# A helical minibinder against protein-disulfide isomerase

Our target is a protein-disulfide isomerase from the Telluria group: MMAHPLQRWLGAVLLVLACLGAARAEQPSNLRGDPDAPVTILVFSAFACPYCAETRNTLEQVLAAYPGKVNLLFKHYPLGADSAAWLPHEAAAAAGEQGKFWEMHDALFGRQGQLGERGQIDSLARELGLDAARFDAALASRAGTARIRGDVAEANALKVQATPTFYIGGYKFEGAQSVSVLKTVIDHLLVPGPASRAQSLQDKLRDTQQRLTPAIERMQQARQH

Our starting design is an 80-residue minibinder: MEESAEQFKAVLLRISILVKKYPRLPKKSPESAEKVSYYQIKIDLVLDEIPFDMKAAKKMFKKLKKYASKLGKIYKEAAQ

Structure prediction before any mutation:
């Protein structure tokens, strides 16, 4: 029974670890995946945009294919000021205040076409187990508005004109992207040095030349006749 | 504009030559190395999509020619 000093030290260590865990759990609510991942996919997105719903599925596949290597940063870009365009973004931000941004994000895309109706938003909040009073207060106070407007201002400064728009490795890619396209970009950014990157692309150029040789030879033969 | 088998081969050869220069660039300019990396990604993406029918590939070779020009300019500026 003389483990009291060790239990006190263990309790203090657990409290410090819980605080450190809480600090790590307080990474930006709009960040999905390992915050230390070497590649960040930044996406300007709208819950009313059908291509953004398709992109959610694509990004889930990409994140699963690159554990610890890729994370996702969501930026709000509502397609208008009407309730259907705007309310889902405030709902996601409000859910984010309770640590449920990505759960609400995914649920909102699952209900496209109903997003302007407050009752549908409330139903999603209940399904996710959010504290209803806190959620209602966040929507009533428009607590998410400053973040949403800030993201729109950032998008406008970057000349974003459509959703989705990606920034990966600092480079802009407009419109929905396939898994194959995103993997090619990520793989290039993960190649560790200039010589390895140059060799990888040289190999692909050689393969392309080999695959196109029959077509090139047919064109040369046709010109002779 | 004229496409020919020689023009397509020339574009691929020029890109191959420019890509071989990349390992030497980082000492001269980190900013230029970043720009080169961007156009290598664009080239990589085009090579993934290029069809084996040369008529259908014309648009993709036009893109490759553009990216080769951008790379050449970056290396020329970095050499100064």
């Amino acid at each position: 029974m003389m483990a009291h000093p060790l239990q006190r030290w263990l309790g203090a260590v657990l409290l410090v670890l819980a605080c450190l865990g809480a600090a790590r759990a307080e990474q930006p609510s709009n960040l999905r995946g390992d915050p230390d991942a070497p590649v960040t996919i930044l996406v300007f997105s709208a819950f009313a945009c059908p291509y953004c719903a398709e992109t959610r599925n694509t990004l889930e596949q990409v994140l699963a294919a690159y554990p610890g290597k890729v994370n996702l940063l969501f930026k709000h870009y509502p397609l208008g000021a009407d309730s259907a365009a705007w309310l889902p973004h405030e709902a996601a931000a409000a859910a984010g205040e309770q640590g449920k941004f990505w759960e609400m994000h995914d649920a909102l895309f699952g209900r496209q076409g109903q997003l302007g109706e407050r009752g549908q938003i409330d139903s999603l909040a209940r399904e996710l187990g959010l504290d209803a009073a806190r959620f209602d207060a966040a929507l009533a106070s428009r607590a998410g508005t400053a973040r949403i407007r800030g993201d729109v201002a950032e998008a406008n400064a970057l000349k974003v004109q459509a959703t989705p728009t990606f920034y990966i490795g600092g480079y802009k890619f407009e419109g929905a992207q396939s898994v194959s396209v995103l993997k090619t970009v990520i793989d290039h950014l993960l190649v560790p040095g200039p010589a390895s990157r140059a060799q990888s692309l040289q190999d692909k150029l050689r393969d392309t030349q080999q695959r196109l040789t029959p077509a090139i030879e047919r064109m040369q033969q046709a010109r002779q006749h | 504009m004229e496409e020919s088998a020689e023009q397509f081969k020339a574009v691929l050869l020029r890109i191959s030559i420019l890509v071989k220069k990349y390992p030497r660039l980082p000492k001269k300019s980190p900013e230029s190395a970043e720009k080169v990396s961007y156009y290598q990604i664009k080239i990589d993406l085009v090579l993934d999509e290029i069809p084996f029918d040369m008529k259908a590939a014309k648009k993709m070779f036009k893109k490759l020619k553009k990216y080769a020009s951008k790379l050449g300019k970056i290396y020329k500026e970095a050499a100064q």

The site has two parts: a long helical stretch from Pro194 to Arg223, and a patch where strand residues Tyr171 and Phe173 meet the helix carrying His188. Binder helix 1 follows the long stretch, helix 2 spans both parts, and helix 3 lies near Leu212. Throughout, three-digit residue numbers belong to the target and smaller ones to the binder.

Every structure and binding change here is computed, not observed. We build each mutant on the current lead, initially the starting design, and compare the two.

## The helical faces

We begin with I41Q and M54E. According to the prediction, they make the binder far worse at holding the target. Ile41 in helix 2 nestles among Tyr171, Phe173, Val185, His188 and Leu189, while Met54 in helix 3 covers Leu212, Ala215, Ile216 and Met219. The mutant has no reliable placement, plausibly because polar groups suit these greasy surfaces poorly.

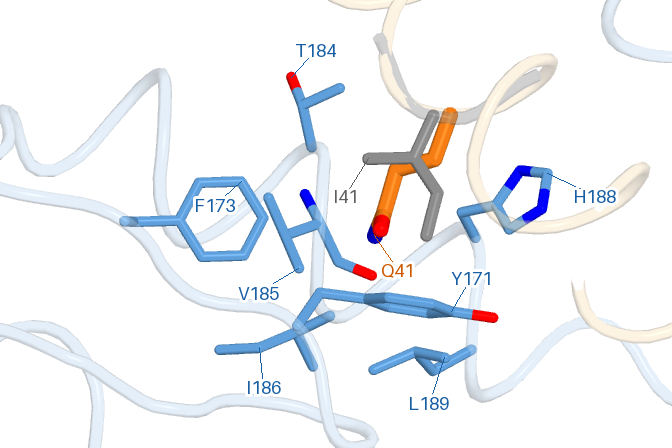
I41Q overlaid on the earlier pose, with the old side chain gray, the new one orange, and target residues including Tyr171, Phe173 and His188 blue. The close-ups each come from a single predicted structure, whose polar contacts are dashed; the text goes by what most predictions agree on, which may be fewer bonds.

With P23I and D44I, predicted association is strongly disfavored relative to the current lead. Pro23 in helix 1 rests on Pro194, Ala195 and Ala198, and Asp44 in helix 2 forms a salt bridge with Lys204. Isoleucine cannot make that bridge, but the mutant's pose is uncertain and either mutation could be responsible.

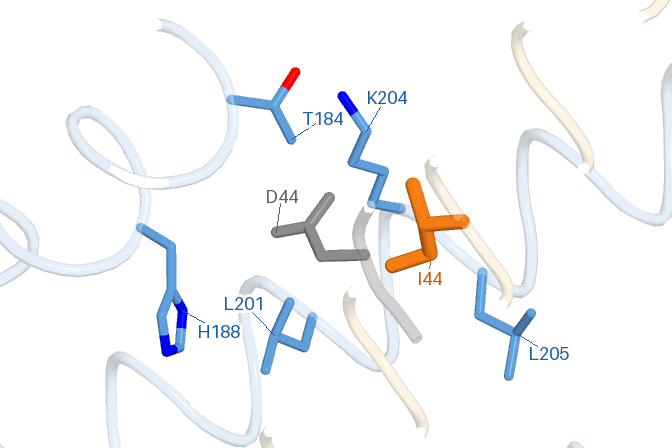
D44I beside target Thr184, Leu201 and Lys204.

The E34R, F61S mutant is expected to be much less able to bind. In the lead, Glu34 makes a backbone hydrogen bond with Tyr171, and Phe61 leans on Leu212. No convincing complex emerges. Reversing a charge or removing a large ring from helix 3 might each contribute.

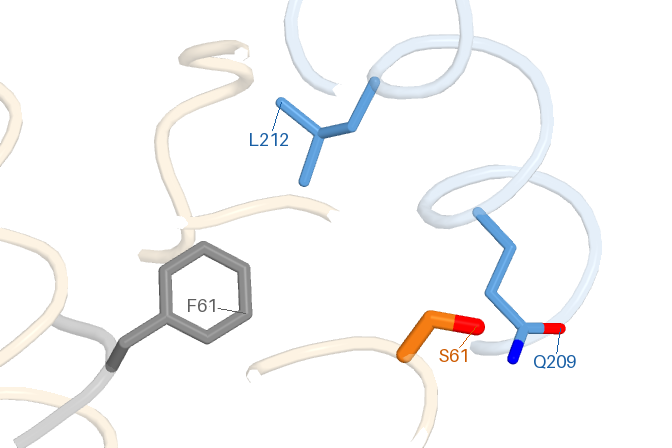
F61S overlaid on the earlier pose, near target Gln209 and Leu212.

Next come S37D and E49K, which the model says make the binder far better at holding the target. Ser37 in helix 2 hydrogen-bonds to His188. Aspartate keeps that partner, adds a hydrogen bond to Tyr171 and forms a salt bridge with Arg197, although Tyr22 loses contact with that arginine. Loop position 49 only grazes Val181 before and after, so the new carboxylate is the likelier explanation, though it is not tested alone. We carry both mutations forward.

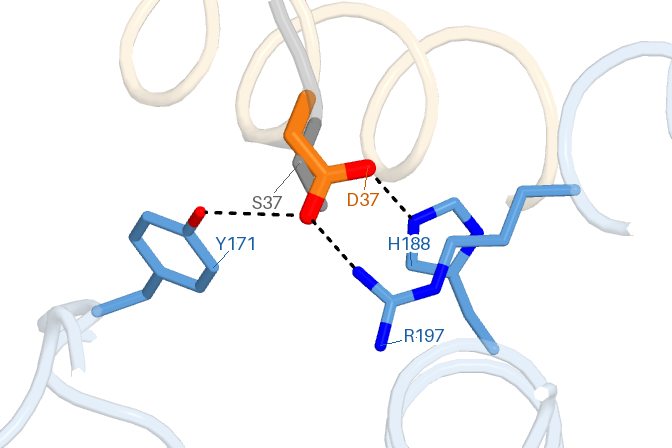
S37D among target Tyr171, His188 and Arg197.

For the binder carrying E34S, D44E and L45E, computed association is heavily disfavored. These helix 2 positions supply the backbone bond with Tyr171, a bridge to Lys204, and packing against Val181 and Val185, respectively. We get no trustworthy pose, but a charge beside two valines may be costly.

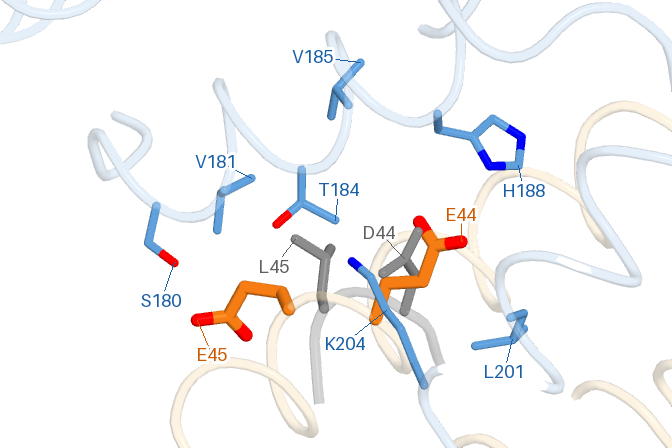
D44E and L45E near target Val181, Val185 and Lys204.

Together, V19Q, P23F and M60S are predicted to leave the binder far less able to bind. Val19 touches Ala198, Leu201 and Gln202, Pro23 sits against Pro194 and two alanines, and Met60 has no consistent partner. The mutant cannot be placed confidently; perhaps this end of helix 1 tolerates added polarity or bulk poorly.

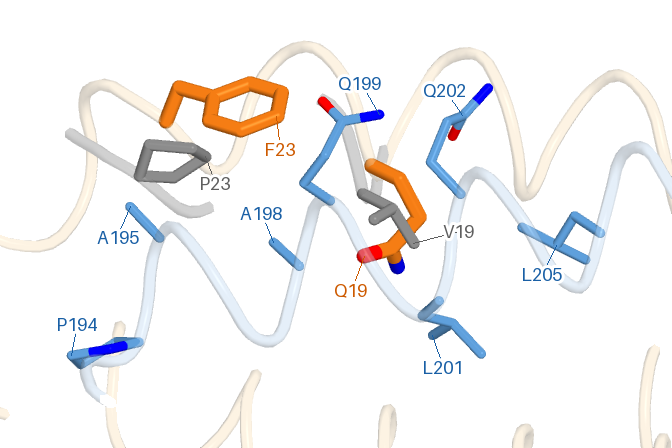
V19Q and P23F facing target Pro194, Ala198 and Leu201.

## Around Lys204 and Met219

According to the prediction, I15S with D48L greatly weakens the binder's hold. Position 15 still touches Leu205, with a smaller, polar side chain. Leu48 reaches Val181 but gives up aspartate's hydrogen bond to Thr184 and bridge to Lys204, and Ser16 loses its backbone bond with Gln202. New packing by Ile50 and Met60 apparently cannot compensate.

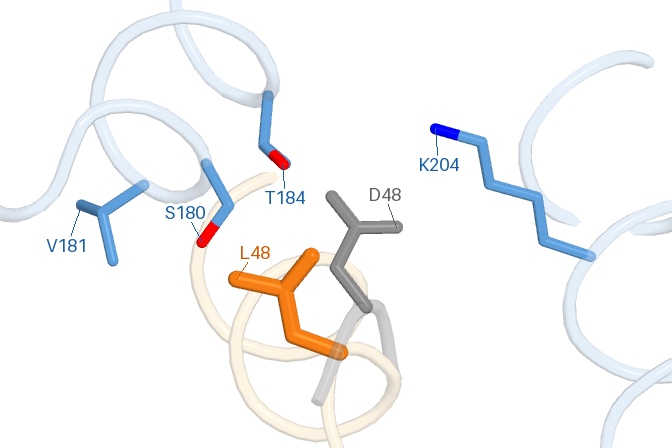
D48L near target Val181, Thr184 and Lys204.

With I41H, I43F and D44Y, modelled association is strongly disfavored. The lead has Ile41 on the aromatic patch, Ile43 on Leu201 and Asp44 paired with Lys204. Three new rings may crowd helix 2, though we have no dependable structure to check.

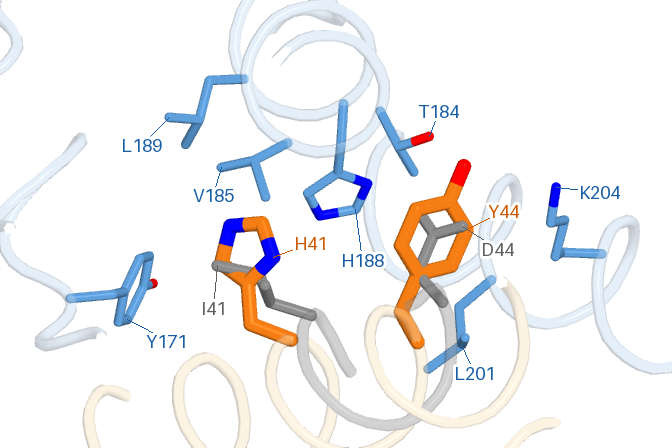
D44Y and I41H near target Tyr171, His188 and Lys204.

The I41K, M54Q mutant is expected to bind far less well. Ile41 contacts Tyr171, Phe173 and His188, while Met54 in this lead contacts Met219. The new arrangement is unresolved, but again two hydrophobic side chains turn polar together, a plausible cost.

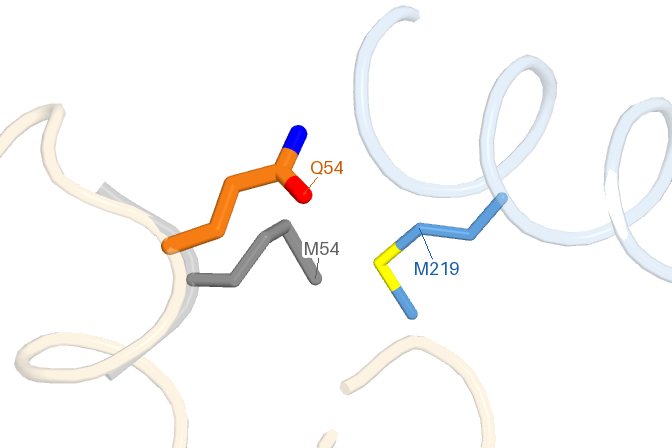
M54Q overlaid on the earlier pose, beside target Met219.

Now take D37E, D44H and F52E, which are predicted to improve the binder's hold. Glu37 keeps its links to His188 and Arg197 but loses Tyr171. His44 trades the Lys204 salt bridge for hydrogen bonds and adds packing against His188, which may repay the lost charge. Loop residue Phe52 has no steady partner in the lead, and glutamate merely brushes Met219. Elsewhere, Gln40 gains contact with His188. We cannot divide the credit, and all three enter the current lead.

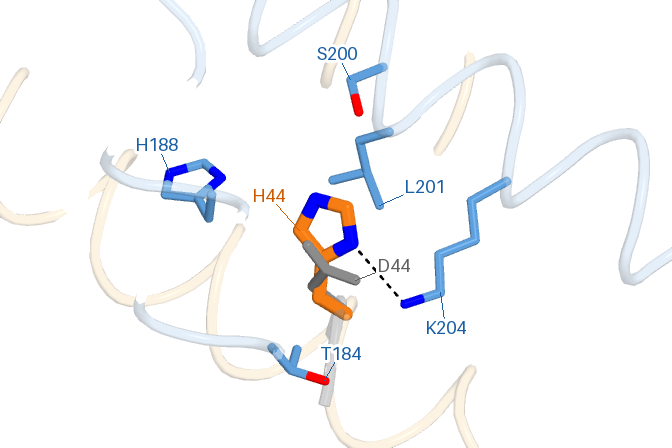
D44H among target Thr184, His188, Leu201 and Lys204.

## The loops and the long target helix

For M1T with D53I, computed association falls far below the current lead's. Both are loop positions: Met1 has no lasting target contact, and Asp53 only skims Met219. The model finds no clear pose, and these sparse contacts do not explain why.

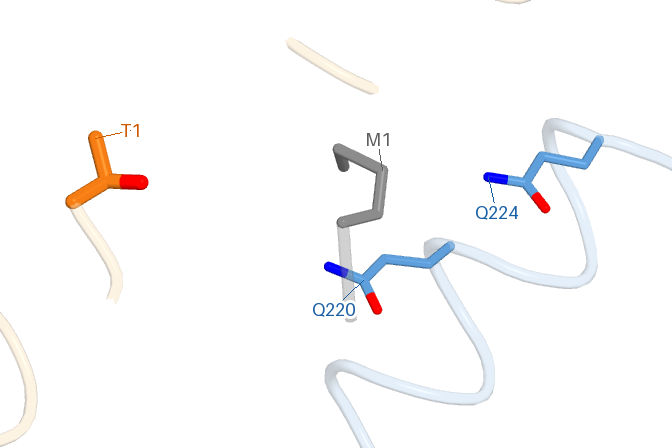
M1T overlaid on the earlier pose, near target Gln220 and Gln224.

The F8M, L47Y mutant is predicted to be much less able to bind. Position 8 in helix 1 stays on Ile216. Leu47 in helix 2 contacts Lys204, Leu205 and Thr208, whereas tyrosine retains only Thr208. Lys204 also loses its bridge with Asp48 and backbone bond with His44, suggesting that the larger ring unsettles its neighbors.

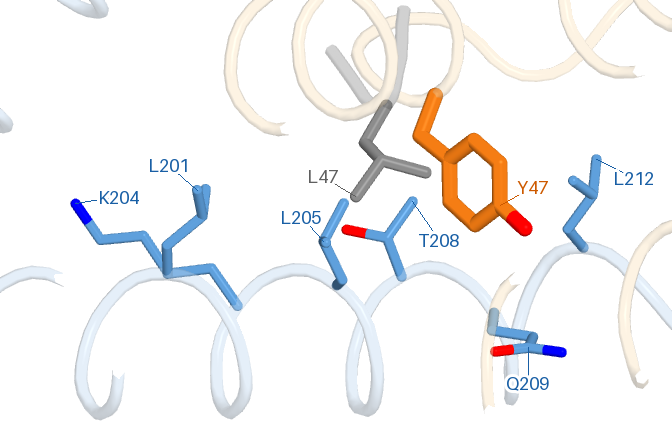
L47Y facing target Lys204, Leu205 and Thr208.

According to the model, E3V with E37D makes the binder better at holding the target. Back at aspartate, position 37 regains its Tyr171 hydrogen bond and packs against Tyr171 and His188, keeping the Arg197 bridge. The shorter side chain seems to fit neatly, but other things change too. Val3 lightly touches Ile216 and Gln220, where glutamate has no regular contact, and Ile50 and Pro51 gain packing on Leu212 and Met219. Both mutations join the current lead.

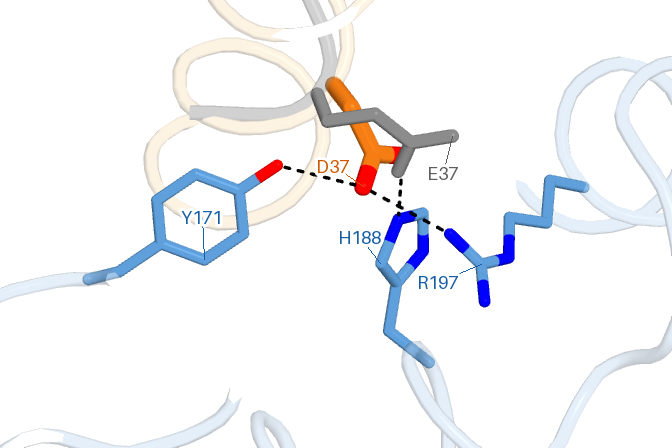
E37D among target Tyr171, His188 and Arg197.

## Leu201 and the aromatic patch

With V19E and D53M, predicted association is strongly disfavored. Val19 lies against Ala198 and Leu201, while Asp53 hardly reaches Met219. Without a credible pose, we can only suspect that burying a charge at position 19 is expensive.

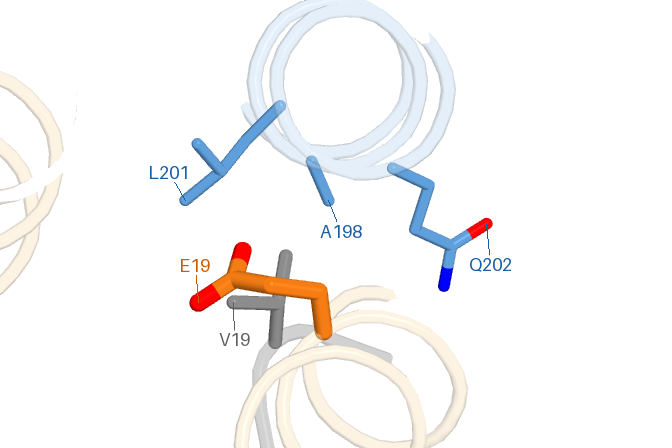
V19E near target Ala198, Leu201 and Gln202.

The I41F, H44A mutant is expected to be far less able to bind. Phe41 keeps Phe173, Val185 and His188 but loses Tyr171, and Glu34 loses its backbone bond with that tyrosine. Ala44 still touches Lys204, without histidine's hydrogen bonds or its packing on His188 and Leu201. Either set of losses could matter.

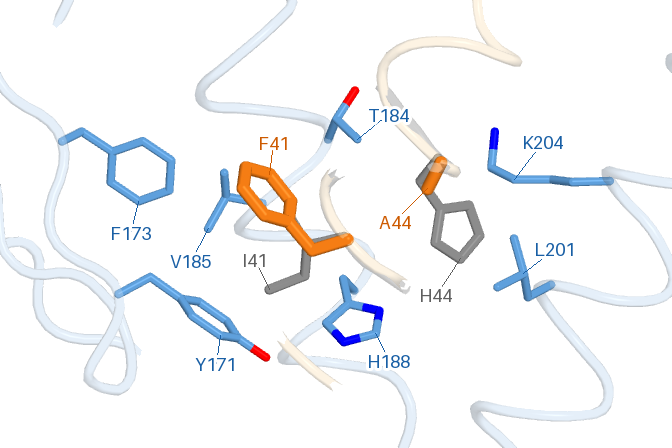
I41F and H44A near target Tyr171, Phe173, His188 and Lys204.

## The whole interface

The best design carries E3V, S37D, D44H, E49K and F52E, and is predicted to bind far better than the start: MEVSAEQFKAVLLRISILVKKYPRLPKKSPESAEKVDYYQIKIHLVLDKIPEDMKAAKKMFKKLKKYASKLGKIYKEAAQ

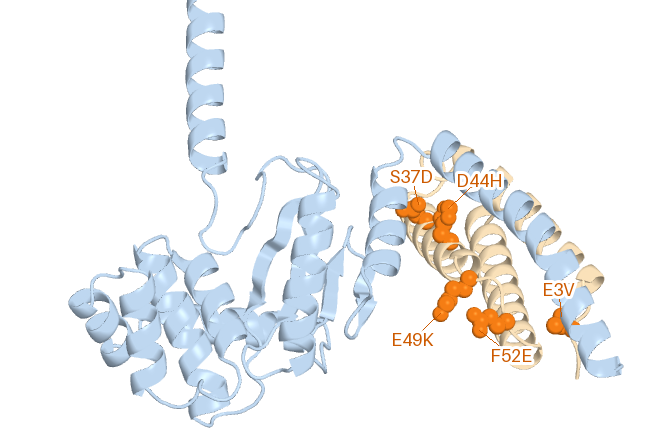
The final complex, with the target pale blue, the binder pale orange and side chains that differ from the start as orange spheres.

So what does this target want? Every mutant combines mutations, so our lessons about single positions are inferences. The predictions favor a carboxylate at binder position 37, preferably aspartate, linking Tyr171, His188 and Arg197. They favor histidine at 44, packing on His188 and hydrogen-bonding to Lys204, with Asp48 engaging Thr184 and Lys204.

Around those polar anchors, they favor aliphatic side chains: Ile41 on the aromatic patch, Leu45 by Val181, and Ile15, Val19 and Leu47 along the long helix, flanked by compact Pro23 and hydrophobic Met54. They argue against putting charged or polar groups on these nonpolar contacts, adding aromatic bulk at 23, 41 or 47, and stripping Lys204 of its polar partners.